The target is phosphocarrier protein HPr from Bacillota, and the binder is an antibody Fv, a heavy and a light variable domain.

Target sequence: MQKLTYKVKKMVGIHARPASALAQFARMYQSDIKLYCQNRCANAKRMVEIMELSIHKDEEILFEICGEDECRVVKALQQYCHSYL

Starting binder sequence: VH: QVQLVQSGAEVKKPGSSVKVSCKASGGSISKDAISWVRQAPGQGLEWMGWIKRSFDATNYAQKFQGRVIITADESSNTAYMELNSLKSEDTAVYYCAKAEEIEDEDDDDFIIYAMTIWGQGTMVTVSS VL: DIVLTQTPLSLPVSLGDQASISCRSSQSLDDAELGGDLHWYLQKPGQSPKLLIYKASNRASGVPDRFSGSGSGTDFTLKISRVEAEDLGVYFCSQESFFKPVTFGAGTKLELK

Every structure and binding effect described here was computed; none was measured.

The first design combined heavy D56G in CDR-H2, heavy F110I in CDR-H3 and light E33Q in CDR-L1 (residues are counted along each chain). After these swaps, the binder was predicted to hold on to the target much more loosely than the reference, the best design so far, which therefore stayed as the start. In the reference, heavy D56 formed a salt bridge with target R72, light E33 formed one with target R27, and heavy F110 packed against target R17, P18, A21 and Y84. The model settled on no reliable placement for the new side chains, so their contacts cannot be compared. One plausible factor is that glycine and glutamine carry no charge to pair with the arginines.

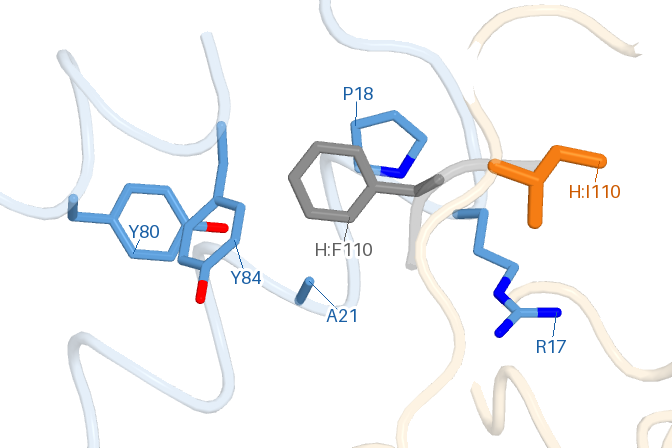
Close-up of heavy F110I laid onto the earlier design's pose, with the old side chain gray, the new one orange and target residues R17, P18, A21, Y80 and Y84 blue. Here and below, any dashes link polar atoms that lie close in one sampled model; the description keeps to bonds found in a majority of the models.

The second design carried heavy F55Y in CDR-H2 with light L34D and G35M in CDR-L1. The effect of these swaps on binding was predicted to be favorable, and all three were carried into the reference. Heavy Y55 still packed on target F25, Q79 and Y80 and kept its backbone H-bond to Y29, but gave up contacts with A76 and Y84. Light D34 only grazed Q24. Light M35 packed on A16, R17 and S20, where glycine had made no steady contact, and its backbone H-bonded to Q24. Methionine's long, greasy side chain may have helped, though the three swaps were not separated.

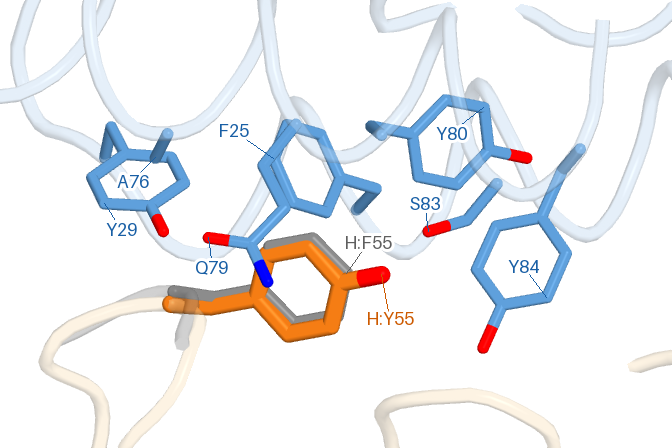
Close-up of heavy F55Y with target residues F25, Y29, A76, Q79, Y80, S83 and Y84.

Next came heavy F110L in CDR-H3, with light S97T and F99I in CDR-L3. The interaction made by this variant was predicted to lose a great deal of strength against the reference, which was kept. Heavy L110 lost the phenylalanine's contacts with target R17, P18, A21 and Y84. Light I99 kept Q24 and M28 but let go of A21, F25 and Y80, along with a backbone H-bond to Q24. Light T97 merely brushed Q24, to which S97 had H-bonded. Leucine and isoleucine lack an aromatic ring, which probably left this greasy surface less well covered.

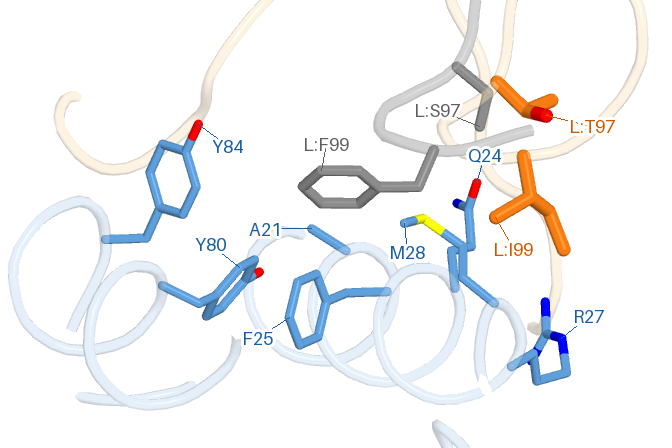
Close-up of light F99I and S97T with target residues A21, Q24, F25, R27, M28, Y80 and Y84.

The following design joined heavy E101D in CDR-H3 to light S97R and F98Y in CDR-L3. After these swaps, the binder was predicted to hold the target much more loosely than the reference, which did not change. Heavy E101 had H-bonded to and packed on target Y84; D101 did neither. Light R97 lost the serine's H-bond to Q24. Light Y98 gained an H-bond to R17 and still packed on A21 and Q24, but lost its packing on R17 and S20 and its backbone H-bond to Q24. Arginine is far bulkier than serine and may not have fitted there.

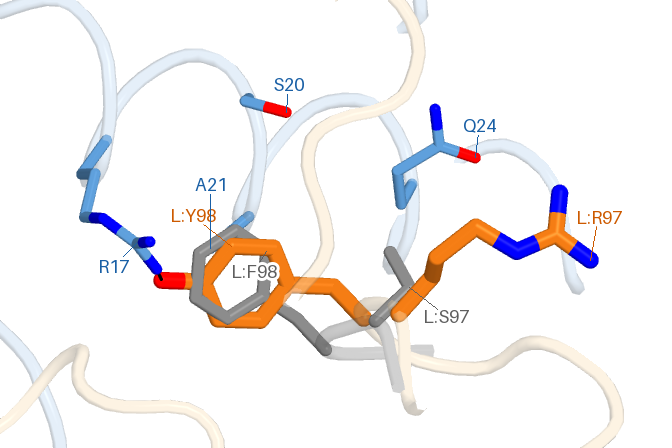
Close-up of light F98Y and S97R with target residues R17, S20, A21 and Q24.

Then heavy Y55F in CDR-H2 was tried with heavy F110Y in CDR-H3 and light M35F in CDR-L1. The effect of these swaps on binding was predicted to be strongly detrimental, so the reference stood. Heavy F55 regained contacts with target A76 and Y84, so its own contacts do not explain the drop. Heavy Y110 kept only R17, losing P18, A21 and Y84. Light F35 stayed on R17 and S20 but lost A16 and the backbone H-bond to Q24. At position 110, tyrosine's polar hydroxyl may sit poorly in a largely greasy spot.

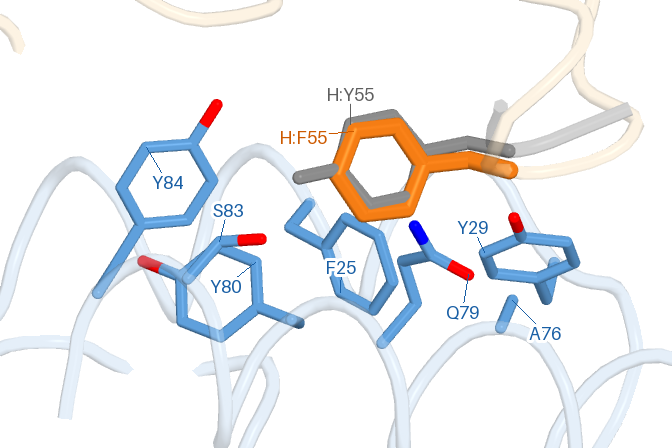
Close-up of heavy Y55F with target residues F25, Y29, A76, Q79, Y80, S83 and Y84.

Another design brought together heavy W50Y in CDR-H2, light A32V in CDR-L1 and light S97H in CDR-L3. The interaction made by this variant was predicted to be far weaker than that of the reference, which was retained. Heavy W50 had packed on target M28, while Y50 only skimmed it. Light V32 packed on M47 more firmly than alanine had. Light H97 lost the H-bond to Q24, and the neighboring light F98 moved off R17 and Q24 toward Y84. Tyrosine is smaller than tryptophan, which may explain the thinner cover over M28.

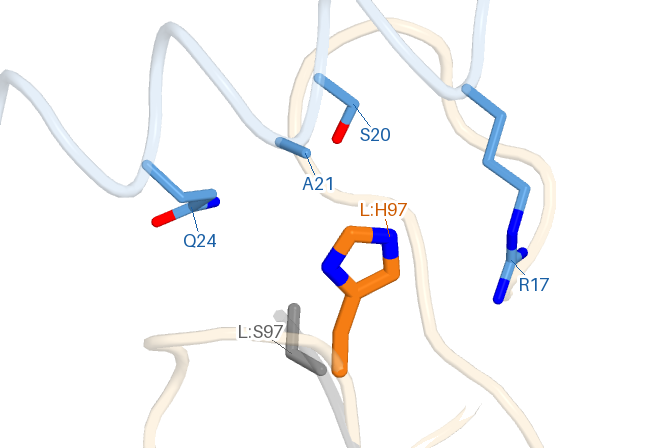
Close-up of light S97H with target residues R17, S20, A21 and Q24.

The design after that held three heavy-chain swaps: D32G in CDR-H1, and E101H and I111P in CDR-H3. After these swaps, the binder was predicted to hold on to the target more tightly than the reference, and all three were carried forward. Position 32 made no steady contact before or after. Heavy H101 gave up the glutamate's contacts with target Y84, while heavy P111 kept both the packing on Y84 and the backbone H-bond to R17. These contacts do not account for the gain; proline's stiffness may have steadied the loop, but that is a guess.

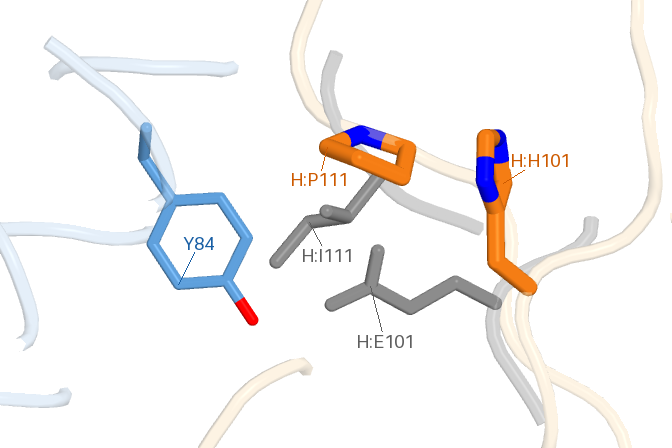
Close-up of heavy I111P and E101H with target residue Y84.

Isoleucine was then placed at three positions: heavy D56I in CDR-H2, heavy Y113I in CDR-H3 and light F98I in CDR-L3. The effect of these swaps on binding was predicted to be severely detrimental, and the reference was unchanged. Heavy I56 lost the salt bridge and backbone H-bond to target R72 and packed on F25 instead. Heavy I113 lost an H-bond to Y84. Light I98 held A21 and picked up Y84, but left R17, S20 and Q24. Isoleucine has no charge with which to answer R72, a likely part of the loss.

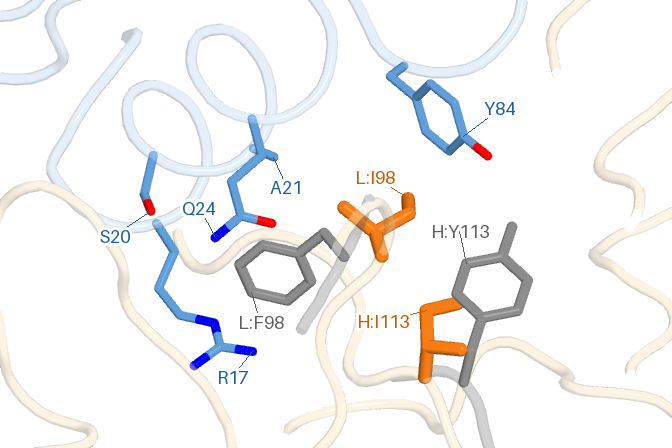
Close-up of light F98I and heavy Y113I with target residues R17, S20, A21, Q24 and Y84.

Three light-chain swaps followed: E33A and M35Q in CDR-L1, and F98E in CDR-L3. The interaction made by this variant was predicted to lose much of its strength against the reference, which stayed in place. By now light E33 formed salt bridges with target R27 and R46, packed on R46 and M47, and used its side chain to H-bond to the backbone of M47. A33 only skimmed nearby residues. Light Q35 kept R17 but not A16 or S20. Light E98 gained a salt bridge with R17, yet left S20, A21 and Q24. Alanine is too short and uncharged to replace glutamate's pairing with the arginines, which probably hurt.

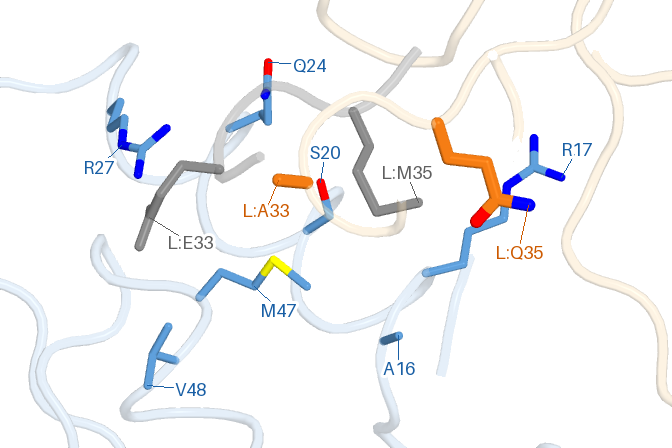
Close-up of light E33A and M35Q with target residues A16, R17, S20, Q24, R27, M47 and V48.

The next design paired heavy S54G in CDR-H2 and heavy D109N in CDR-H3 with a second use of light F98Y in CDR-L3. After these swaps, the binder was predicted to hold the target more loosely than the reference, which was kept. Heavy S54 had only touched target Q79 lightly, and G54 did not touch it steadily. Heavy D109 had H-bonded to H15 and packed on R17; N109 did neither. Light Y98 H-bonded to R17 and kept A21 and its backbone H-bond to Q24, but lost packing on R17, S20 and Q24. Asparagine's missing negative charge may matter beside R17.

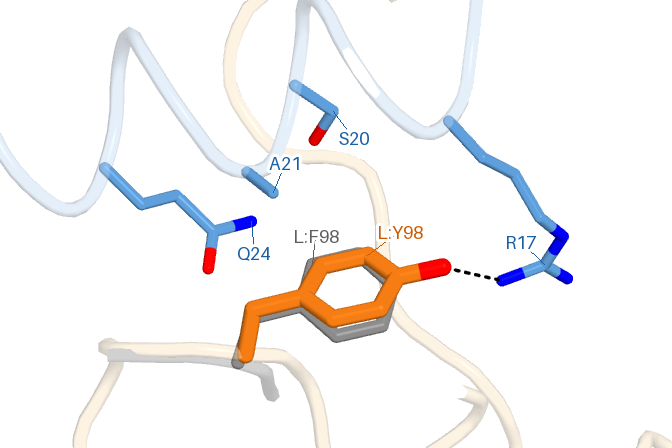
Close-up of light F98Y with target residues R17, S20, A21 and Q24.

Light E33D in CDR-L1 was next combined with light F99P and K100R in CDR-L3. The effect of these swaps on binding was predicted to be heavily detrimental, leaving the reference as it was. Light F99 had packed on target A21, Q24, F25, M28 and Y80, and light K100 had packed on Q24 with its positive charge close to that of R27. The model gave no trustworthy position for any of the replacements, so the loss cannot be traced through contacts. Aspartate keeps glutamate's charge but is shorter, and may not reach the same partners.

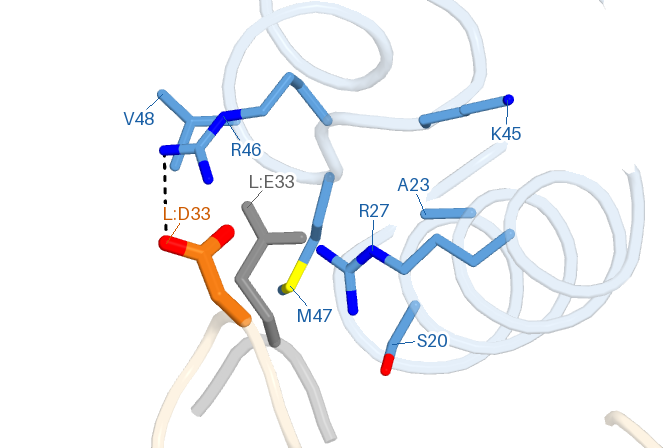
Close-up of light E33D with target residues S20, A23, R27, K45, R46, M47 and V48.

A further design used only the heavy chain: W50Y in CDR-H2, with F110W and P111N in CDR-H3. The interaction made by this variant was predicted to be far weaker than the reference's, so none of the swaps was kept. Heavy Y50 again only skimmed target M28. Heavy W110 still packed on R17, A21 and Y84 and added P18, but lost Y80 and its backbone H-bond to R17. Heavy N111 lost its own backbone H-bond to R17 and most of its contact with Y84. Tryptophan is larger than phenylalanine, and its bulk may have disturbed the loop.

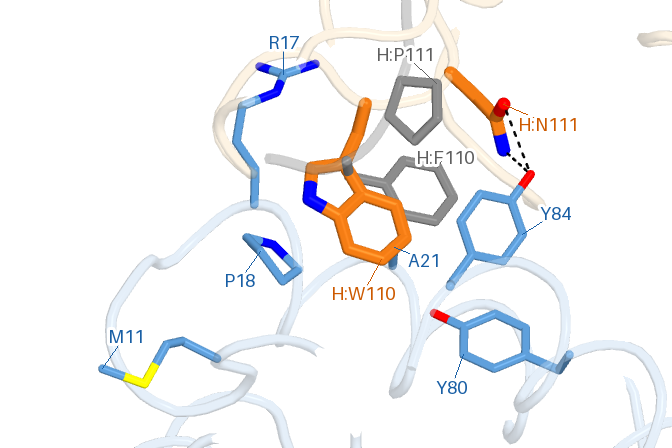
Close-up of heavy F110W and P111N with target residues M11, R17, P18, A21, Y80 and Y84.

Heavy D108Q in CDR-H3 was then tested with light S97D and a second use of light F99I in CDR-L3. After these swaps, the binder was predicted to hold on to the target much more loosely than the reference, which remained. Heavy D108 had made only light contact with target M11 and V12, and Q108 made none that lasted. Light D97 grazed Q24 much as serine had. Light I99 kept Q24, F25 and M28 but lost A21, Y80 and the backbone H-bond to Q24. The missing aromatic ring is again a reasonable suspect.

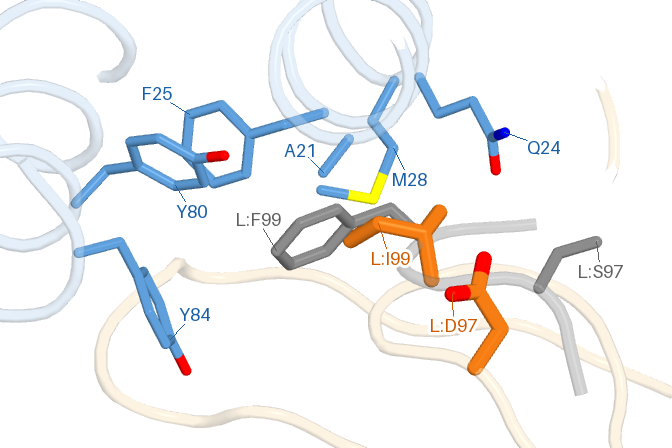
Close-up of light F99I and S97D with target residues A21, Q24, F25, M28, Y80 and Y84.

Small residues came next: heavy D56A in CDR-H2, heavy P111S in CDR-H3 and light F98G in CDR-L3. The effect of these swaps on binding was predicted to be very detrimental, and the reference held its place. Heavy A56 lost the salt bridge and backbone H-bond to target R72. Heavy S111 lost its packing on Y84 and backbone H-bond to R17. Light G98 kept its backbone H-bond to Q24 but none of the packing on R17, S20, A21 and Q24. Glycine has no side chain with which to cover that surface, a likely contributor.

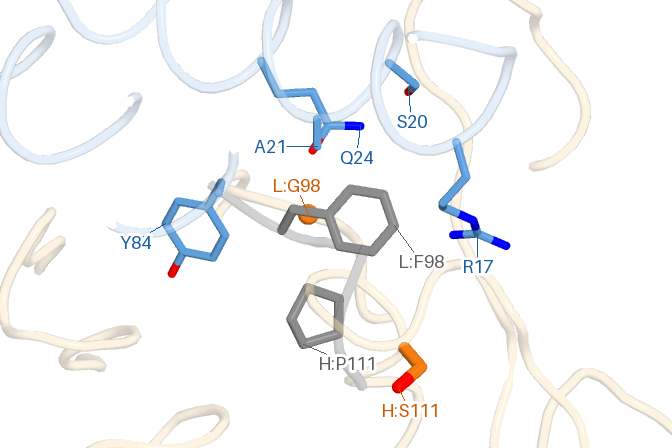
Close-up of light F98G and heavy P111S with target residues R17, S20, A21, Q24 and Y84.

One more design put heavy K31D in CDR-H1 and heavy S54L in CDR-H2 alongside light K100G in CDR-L3. The interaction made by this variant was predicted to gain strength over the reference, and all three swaps were adopted. Position 31 made no steady contact either way. Heavy L54 packed on target Q79, which serine had only brushed. Light G100 gave up most of the lysine's contact with Q24, but also removed a positive charge from beside R27. Relief of that repulsion may have helped, though the swaps were not tested singly.

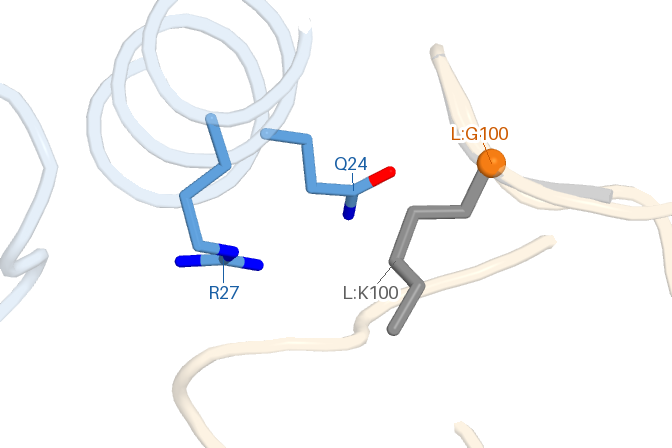
Close-up of light K100G with target residues Q24 and R27.

That last design is the overall best, predicted to bind far more strongly than the starting one. It carries heavy K31D, D32G, S54L, F55Y, E101H and I111P, and light L34D, G35M and K100G.

Final binder sequence: VH: QVQLVQSGAEVKKPGSSVKVSCKASGGSISDGAISWVRQAPGQGLEWMGWIKRLYDATNYAQKFQGRVIITADESSNTAYMELNSLKSEDTAVYYCAKAEHIEDEDDDDFPIYAMTIWGQGTMVTVSS VL: DIVLTQTPLSLPVSLGDQASISCRSSQSLDDAEDMGDLHWYLQKPGQSPKLLIYKASNRASGVPDRFSGSGSGTDFTLKISRVEAEDLGVYFCSQESFFGPVTFGAGTKLELK

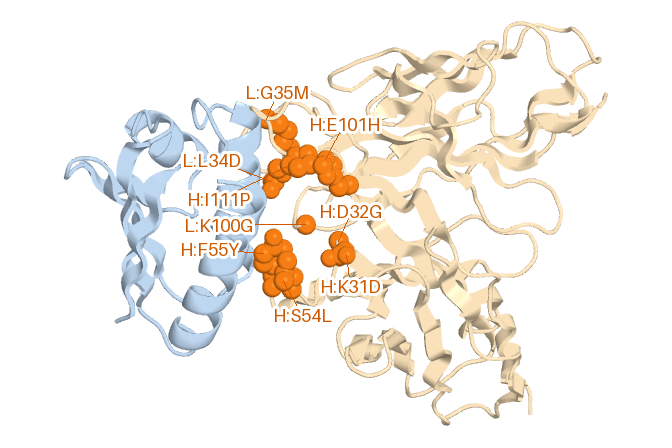
The whole final complex, with the target pale blue, the binder pale orange and the side chains that differ from the start shown as orange spheres.

The predictions favor a binder that sets acids against this target's arginines and aromatic rings against its greasy helical surface. Heavy D56 faces R72, and light E33 faces R27; every design that replaced either was predicted to be far weaker, even when E33 became the shorter aspartate. Light F98 and F99 and heavy F110 cover the surface around A21, with F99 reaching F25 and M28. Phenylalanine looks best at all three, since even tyrosine at 98 or 110, or tryptophan at 110, appeared only in weaker designs. Heavy W50 over M28 and heavy Y113 beside Y84 also seem worth keeping.

Light M35 suits a long, greasy side chain, and heavy P111 outlasted asparagine and serine. Light S97 is best left small: threonine, arginine, histidine and aspartate all came in losing designs. Near R17 and R27, extra positive charge is best avoided. Because swaps always came in threes, each of these lessons is a lead to test singly, not a settled rule.